A binder for FlbT, a flagellar biosynthesis repressor from Novispirillaceae, faced a mixed chemical problem at this site. Hydrophobic side chains lay among charged ones and exposed backbone groups, so covering the greasy surface risked taking water away from polar atoms that would then need other partners.

The target sequence was: MPVFIVLDGEGRVVMALKVQIKPGQKLVINGAVLENASARVVSLLVHNQVSILRQQDILTQDEAITPATRVYYALQCVYLFPEDRSRHLILFKDFLTSFTDAVPSSREIAEEIFALVGDEDYFKALKVARRLITHEGDILRHVEQRLAEELQHSDPAG

The starting design, an 81-residue minibinder that met the target mainly through two helices, was: MIPKSEIIQLLFAIIAWNLKTGIFVGNPELGRFIERLFLRAAFLLDDDDDDDDDLDEEERRKYRPRFRRLMSIFVRQMRRR

Predicted structure:
């Protein structure tokens, strides 16, 4: 995703943030959902500090069906909804702690997420939370691979 | 290396969440996803290959009743229409 300049961590606007949206793609800005309804790429300039998520970063509630995706969704809400942030933070912290208790191998990733949330760097915390989802998927895939090998060896033709 | 106890706890957490919400009722893809999670858990509970990562006997004694309870709930919910 090409960006011209990003807002710095102090919230100062040095240059406008350029956002490109492909046909049919969605963008969330400060909780508002925008969609490019045209057949062309649309370029937008954002002149102020905003909470922004592109389509590839948006997780829907229907997609949050595992512990790691529930952590991500709760953190997404912390980022997108500052008016209700404290409530979303309570849910996020509960979900992340519960995940780490069940999946101790994720401890370093979780500590990084907590540190970024403590610094109020929610967007960067979301990027790290993607690694939590990847880690969960790796665990699940490892078992799937072993199960597939067992079935292949025991039933070559049924 | 991730211990099998950690993997089975994750599987149970995913299953328990989906059973609590009931979101899989009317969603066949999610129902099949949950079925595959039960298969993975059953595989881990029956796998006795003496690896470093294997479940010990106390863990098996703890997890088998949990598995049976979750399966009972799942079967019961699948029959409700």
């Amino acid at each position: 995703m090409p960006v011209f300049i990003v807002l710095d961590g102090e919230g100062r606007v040095v240059m406008a943030l350029k956002v490109q949206i492909k046909p049919g793609q969605k963008l969330v800005i400060n909780g508002a959902v925008l969609e490019n309804a045209s057949a062309r790429v649309v370029s937008l300039l954002v002149h102020n500090q905003v909470s922004i998520l592109r389509q590839q970063d948006i997780l829907t509630q229907d997609e949050a069906i595992t512990p790691a995706t529930r952590v991500y969704y709760a953190l997404q809400c912390v980022y997108l909804f500052p008016e209700d942030r404290s409530r979303h933070l309570i849910l996020f912290k509960d979900f992340l702690t519960s995940f780490t208790d069940a999946v101790p191998s994720s401890r370093e990733i979780a500590e990084e997420i907590f540190a970024l949330v403590g610094d109020e760097d929610y967007f960067k915390a979301l990027k790290v939370a993607r690694r939590l989802i990847t880690h969960e998927g790796d665990i699940l895939r490892h078992v799937e691979q072993r199960l597939a090998e067992e079935l292949q060896h025991s039933d070559p033709a049924g | 290396m991730i211990p099998k106890s950690e993997i089975i706890q994750l599987l149970f957490a995913i299953i328990a969440w989906n059973l609590k919400t009931g979101i899989f009722v009317g969603n066949p893809e999610l129902g099949r996803f949950i079925e595959r999670l039960f298969l993975r858990a059953a595989f881990l509970l029956d796998d006795d290959d003496d690896d470093d990562d294997d479940l010990d006997e106390e863990e098996r004694r703890k997890y088998r009743p949990r598995f049976r309870r979750l399966m009972s709930i799942f079967v019961r919910q699948m029959r409700r229409r």

Every structure and binding outcome here was predicted by computation, and none was measured. Each candidate was made from the best design so far, called the reference, and compared with it.

The first candidate carried G26->R, at a binder loop glycine with no lasting target contact. Predicted engagement of the target persisted essentially unchanged. The arginine found no steady partner either, probably because it lay too far from the interface, and the starting design remained the reference.

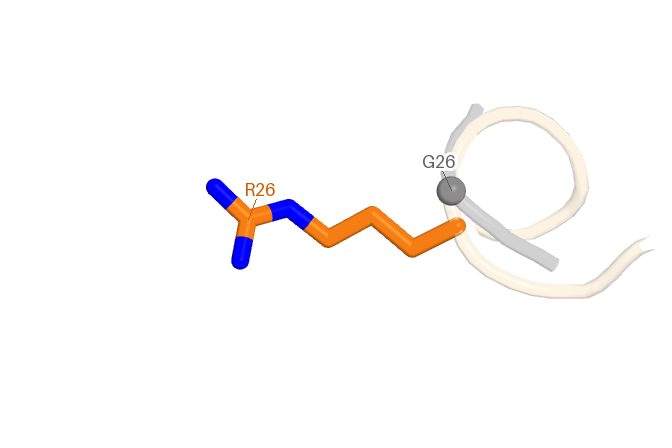
G26->R is shown with the old residue gray and the new one orange; target residues, blue in close-ups, were too distant to draw here. Here and below, any dashes link polar atoms that lie close in one sampled model; the description keeps to bonds found in a majority of the models.

Next came K4->R and I7->A, both in helix 1. The lysine had sat near the like charge of target R146, and the isoleucine had rested against target I139 and V143. I'd call the pair neutral for predicted binding, and it was not kept. The arginine preserved the charge mismatch, while the alanine only grazed the two hydrophobic residues and binder Q9 gained contact with target A102. A large hydrophobic side chain seemed dispensable at binder position 7.

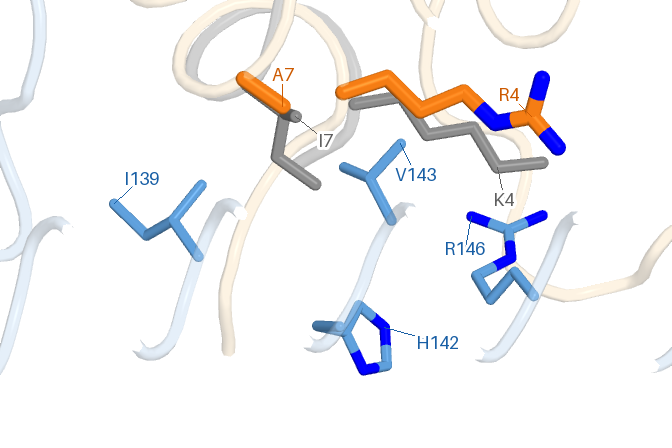
I7->A and K4->R are shown with target I139, H142, V143 and R146.

Another candidate combined E6->F in helix 1 with R40->K in helix 2. The glutamate had lain against target V103, P104 and S105, hydrogen bonding to both the backbone and side chain of that serine. The arginine had touched target V143 and formed a salt bridge with E144. The variant's computed affinity decreased sharply. The binder could no longer be placed reliably on the target. Phenylalanine's inability to make the glutamate's hydrogen bonds was a plausible cause, though the two changes were not separated.

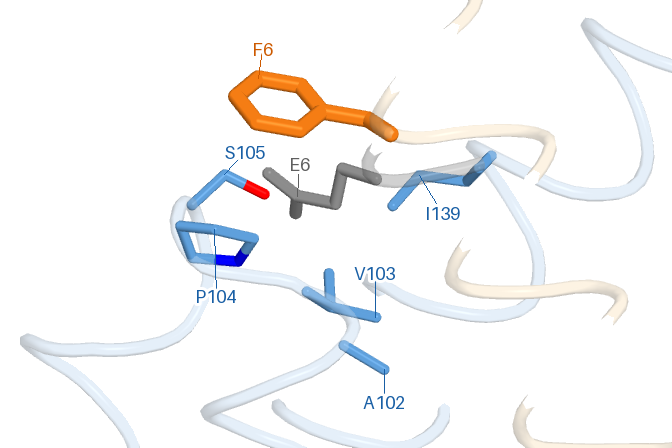
E6->F is shown with target A102, V103, P104, S105 and I139.

F43->M and D47->T replaced a helix 2 ring lying across target R146, L147 and E150, and a loop aspartate paired with that same arginine. Modelled engagement stayed about level, so the reference stood. The methionine still met target L147 and E150, while the threonine merely brushed E150. Neither the ring nor this salt bridge appeared essential, although small contact shifts elsewhere may have compensated.

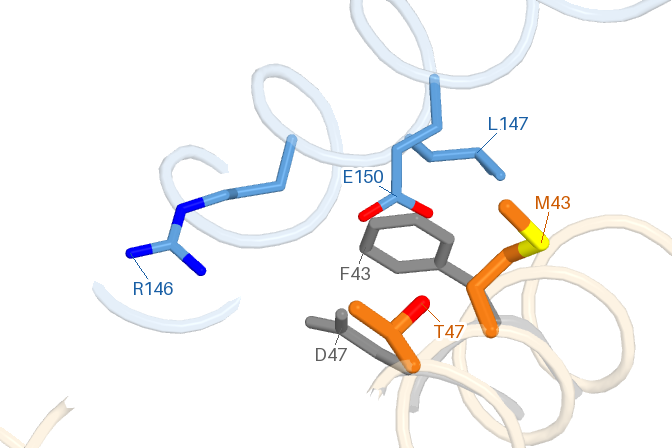
F43->M and D47->T are shown with target R146, L147 and E150.

L37->V shortened a helix 2 residue that had only grazed target L140. I'd call it a big winner for predicted binding, and it became the reference. The valine itself made no steady target contact. Elsewhere, binder Q9 reached target A102, binder L30 reached target I65, and binder R40 hydrogen bonded to the backbone of target L140, although binder L10 lost contact with that leucine. The benefit was probably indirect, with the smaller side chain letting the helices settle differently.

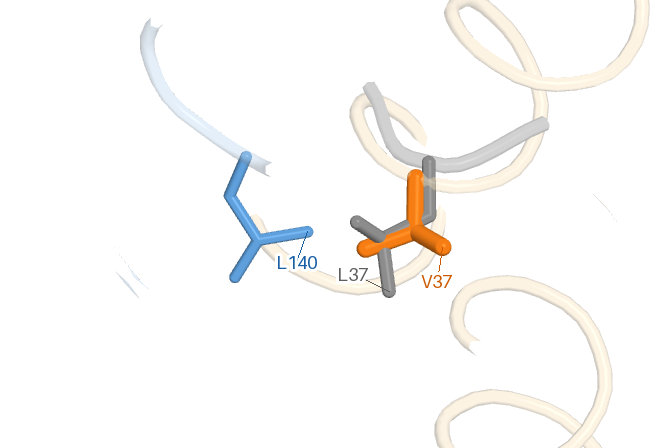
L37->V is shown with target L140.

L30->Q changed the helix 2 leucine that now leaned on target I65. Predicted affinity decreased greatly. The glutamine still touched that isoleucine, but binder R40 lost its backbone hydrogen bond, and a new salt bridge from binder D53 to target R146 did not rescue the candidate. An amide may have been a poorer neighbour for isoleucine than a stretch of hydrocarbon was.

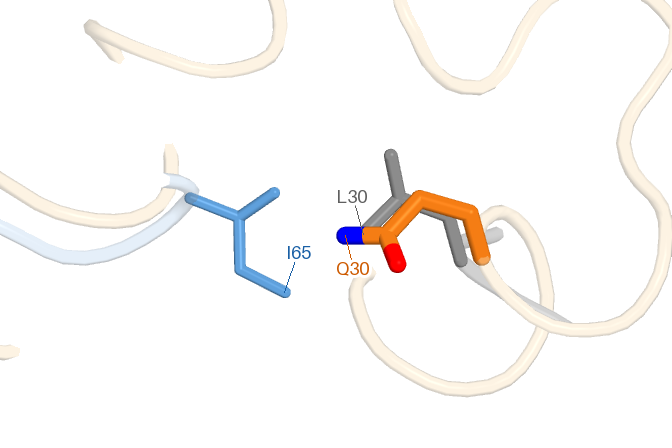
L30->Q is shown with target I65.

E6->R reversed the charge of the helix 1 residue that hydrogen bonded to target S105. Engagement waned severely in the prediction, and no dependable bound arrangement emerged. Arginine is longer than glutamate and its side chain donates hydrogen bonds rather than accepting them, so it probably could not serve the same partners. A change at this position alone was thus enough to upset the modelled complex.

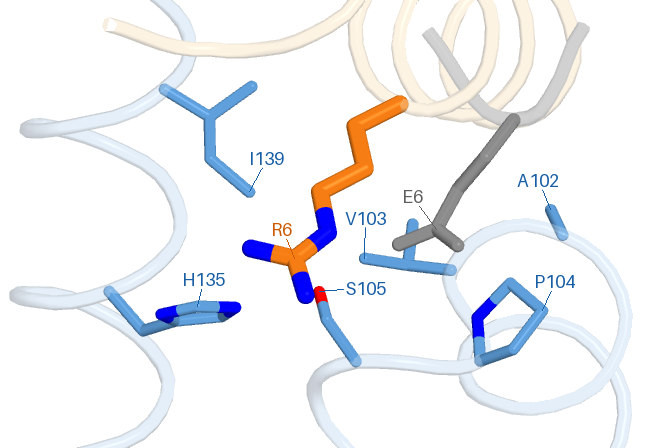
E6->R is shown with target A102, V103, P104, S105, H135 and I139.

L10->H altered a helix 1 leucine nestled among target P67, V103, E136 and I139. I'd call this one a heavy loser for modelled binding. The histidine hydrogen bonded to target E136 and reached F99 but let go of I139, and binder R40 again lost its backbone bond. One new hydrogen bond probably could not repay the cost of stripping water from a polar ring in a largely hydrophobic pocket.

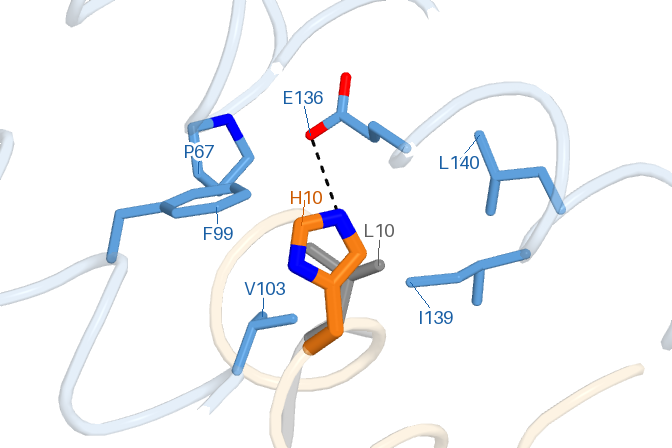
L10->H is shown with target P67, F99, V103, E136, I139 and L140.

L11->F enlarged the neighbouring binder leucine, which had made only glancing contact with target L140. The variant's expected affinity decreased steeply. The ring pressed against target L140 and V143, but binder I14 and R40 lost their contacts with the former, and binder L44 with the latter. It seemed to act as a wedge, gaining its own contacts at its neighbours' expense.

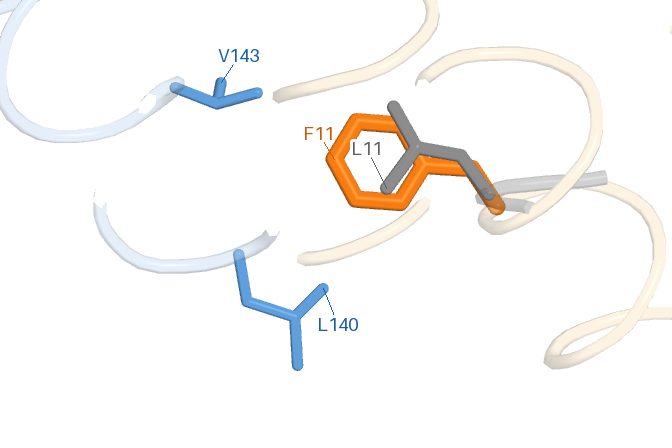
L11->F is shown with target L140 and V143.

Q9->R replaced a helix 1 glutamine resting on target A102. Predicted engagement intensified, and the change joined L37->V in the reference. The arginine kept that contact and added a hydrogen bond to the alanine's backbone, while binder D49 lost its salt bridge with target R146. A long hydrogen bond donor likely suited this spot because it could reach the backbone carbonyl.

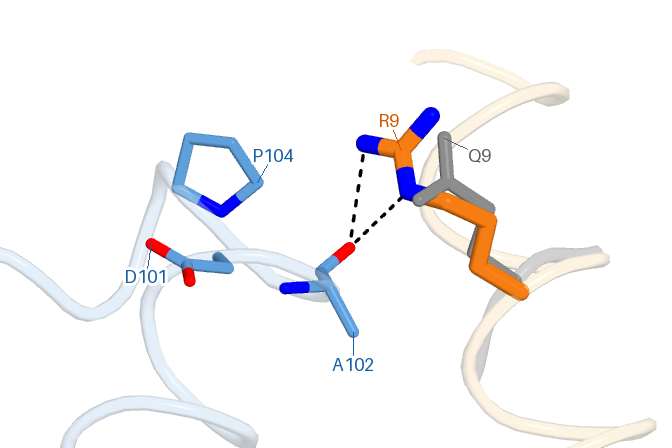
Q9->R is shown with target D101, A102 and P104.

L39->W changed a helix 2 leucine that had skimmed target L147. I'd call it a loser for predicted binding. Despite its size, the tryptophan made no lasting contact with the target, and the contacts offered no clear explanation for the decline.

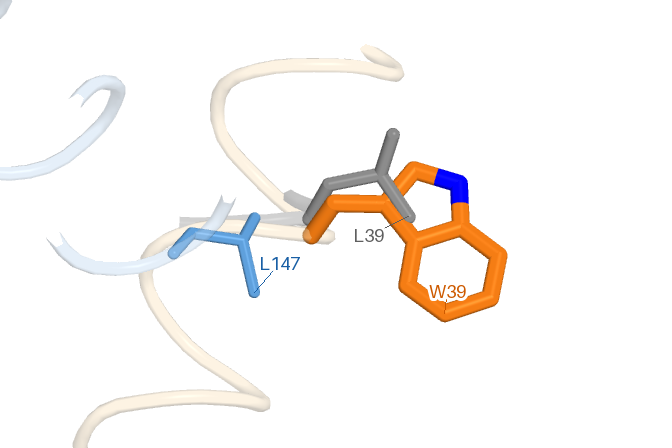
L39->W is shown with target L147.

The next candidate paired L11->F, at the leucine that grazed target L140, with D50->S, at a loop aspartate with no steady partner. Computed affinity decreased by a wide margin. The serine hydrogen bonded to target R146, but the ring again lodged against target L140 and V143, and binder R40 lost its backbone bond. Given its earlier result alone, the phenylalanine was the likely cause.

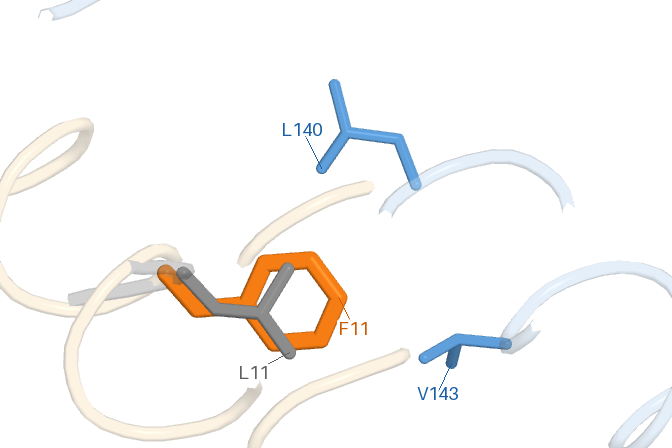
L11->F, from the paired candidate, is shown with target L140 and V143.

R40->M replaced the helix 2 arginine that touched target V143, formed a salt bridge with E144 and bonded to the backbone of L140. Modelled engagement intensified, and this candidate became the reference. The methionine lay against target V143 and E144 with neither polar interaction. It may have supplied the useful packing without the cost of partly burying a charge. This also cast doubt on the lost backbone bond as the cause of earlier declines.

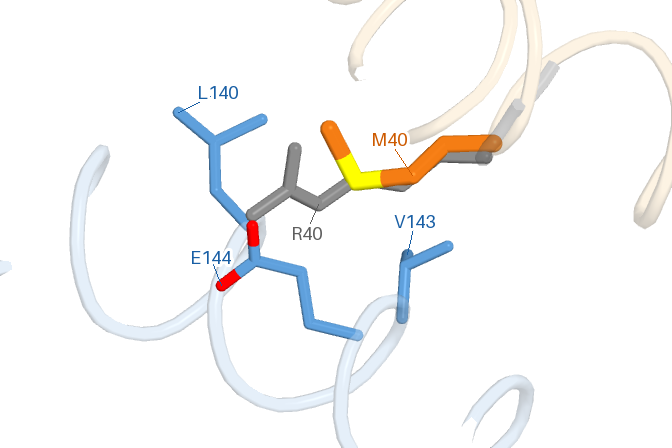
R40->M is shown with target L140, V143 and E144.

W17->Y exchanged aromatic residues in helix 1, where the tryptophan then touched target R70 and F95. I'd call the change neutral for computed binding, and tryptophan stayed. The tyrosine met target I65 and R70, suggesting that either ring could cover this patch.

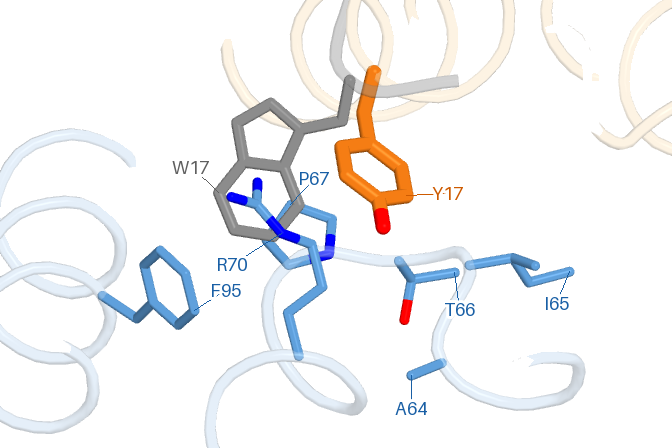
W17->Y is shown with target A64, I65, T66, P67, R70 and F95.

I14->T changed a helix 1 isoleucine that spanned target T66, P67 and L140. The variant's predicted affinity decreased. The threonine retained only target T66, although binder D49 regained its salt bridge with target R146. In this background, the smaller and more polar side chain probably gave up useful hydrophobic contact.

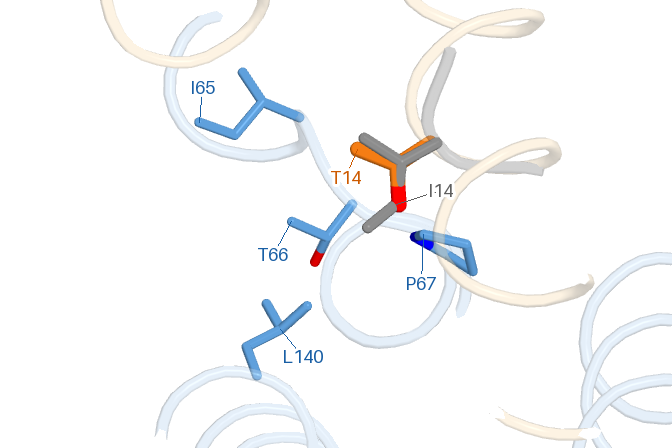
I14->T is shown with target I65, T66, P67 and L140.

I14->T was then combined with I7->Q, replacing both that isoleucine and the one against target I139 and V143. Predicted engagement intensified, and both changes entered the reference. The glutamine kept its predecessor's two partners, and the threonine again touched only target T66. Comparison with the previous candidate showed that I7->Q helped when threonine was present, though the contacts did not reveal why. Since I7->Q was never tried alone, the threonine could have been either cooperating with it or simply carried along.

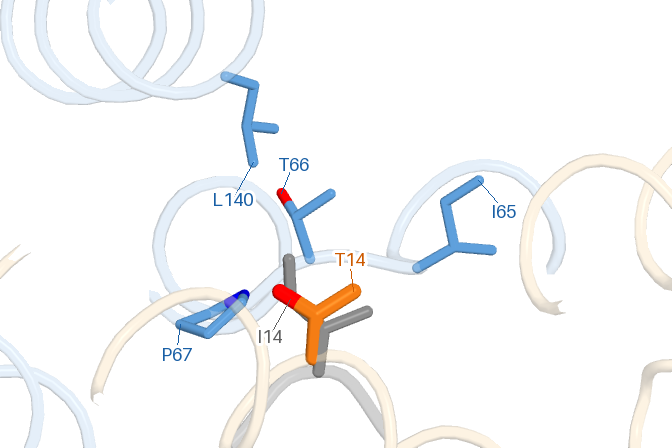
I14->T, from the candidate that also carried I7->Q, is shown with target I65, T66, P67 and L140.

E6->Q and R36->Q neutralized two binder charges, the helix 1 glutamate bonded to target S105 and a helix 2 arginine paired with target E144. I'd call the combination neutral for predicted binding, and it was not adopted. Binder Q6 preserved the packing and both hydrogen bonds, whereas binder Q36 only brushed target E144 and L147. Binder M40 also reached target L140. Shape and hydrogen bonding therefore seemed to matter more than charge at binder position 6.

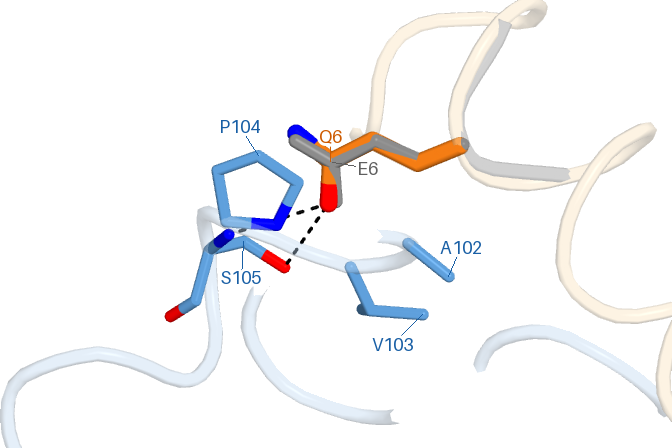
E6->Q is shown with target A102, V103, P104 and S105.

Q7->W and L30->K replaced the helix 1 glutamine on target I139 and V143 and the helix 2 leucine on target I65. Modelled affinity was roughly maintained, leaving the reference in place. Both new residues kept those partners, with the tryptophan adding target H142 and R146 and the lysine adding target D62, while binder D47 lost its salt bridge. Lysine's hydrocarbon stem may have stood in for leucine better than glutamine had, or the tryptophan may have offset a loss.

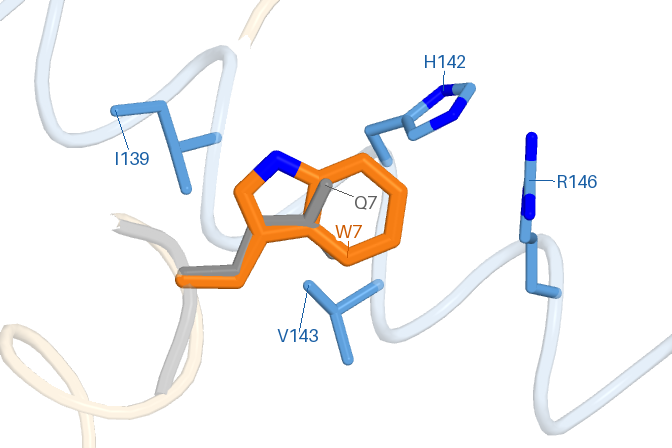
Q7->W is shown with target I139, H142, V143 and R146.

The best design overall carried I7->Q, Q9->R, I14->T, L37->V and R40->M. It was predicted to bind far better than the starting design, with a confidently modelled interface.

Its sequence was: MIPKSEQIRLLFATIAWNLKTGIFVGNPELGRFIERVFLMAAFLLDDDDDDDDDLDEEERRKYRPRFRRLMSIFVRQMRRR

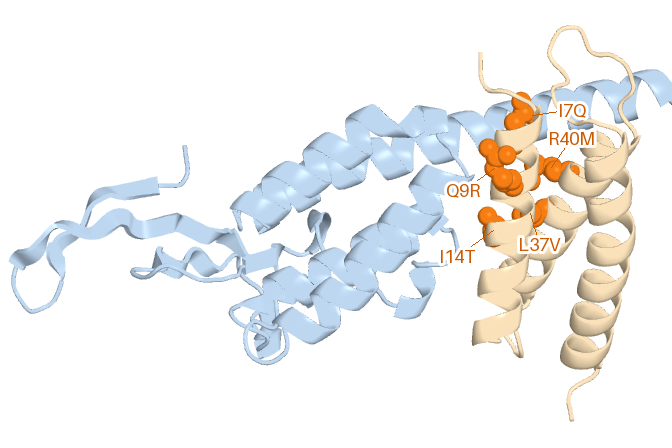
The final complex is shown with the target pale blue, the binder pale orange and the side chains that differ from the start as orange spheres.

Taken together, the predictions favored a binder anchored through helix 1, with glutamate or glutamine at position 6 to hydrogen bond with target S105, arginine at 9 to reach the backbone of target A102, and leucine at 10 in the pocket around target P67, V103 and I139. An aromatic ring at binder position 17 covered target R70, and binder N18, never varied, bonded to the backbone of target I65. Binder position 7 tolerated a range of sizes, but threonine at 14 was favored only alongside glutamine at 7.

On helix 2, the predictions favored leucine at 30 against target I65, the smaller valine at 37, and methionine at 40 against target V143 and E144, while individual salt bridges to target E144 and R146 appeared dispensable. They argued against arginine and probably phenylalanine at binder position 6, histidine at 10, glutamine at 30, and bulky rings at 11 or 39.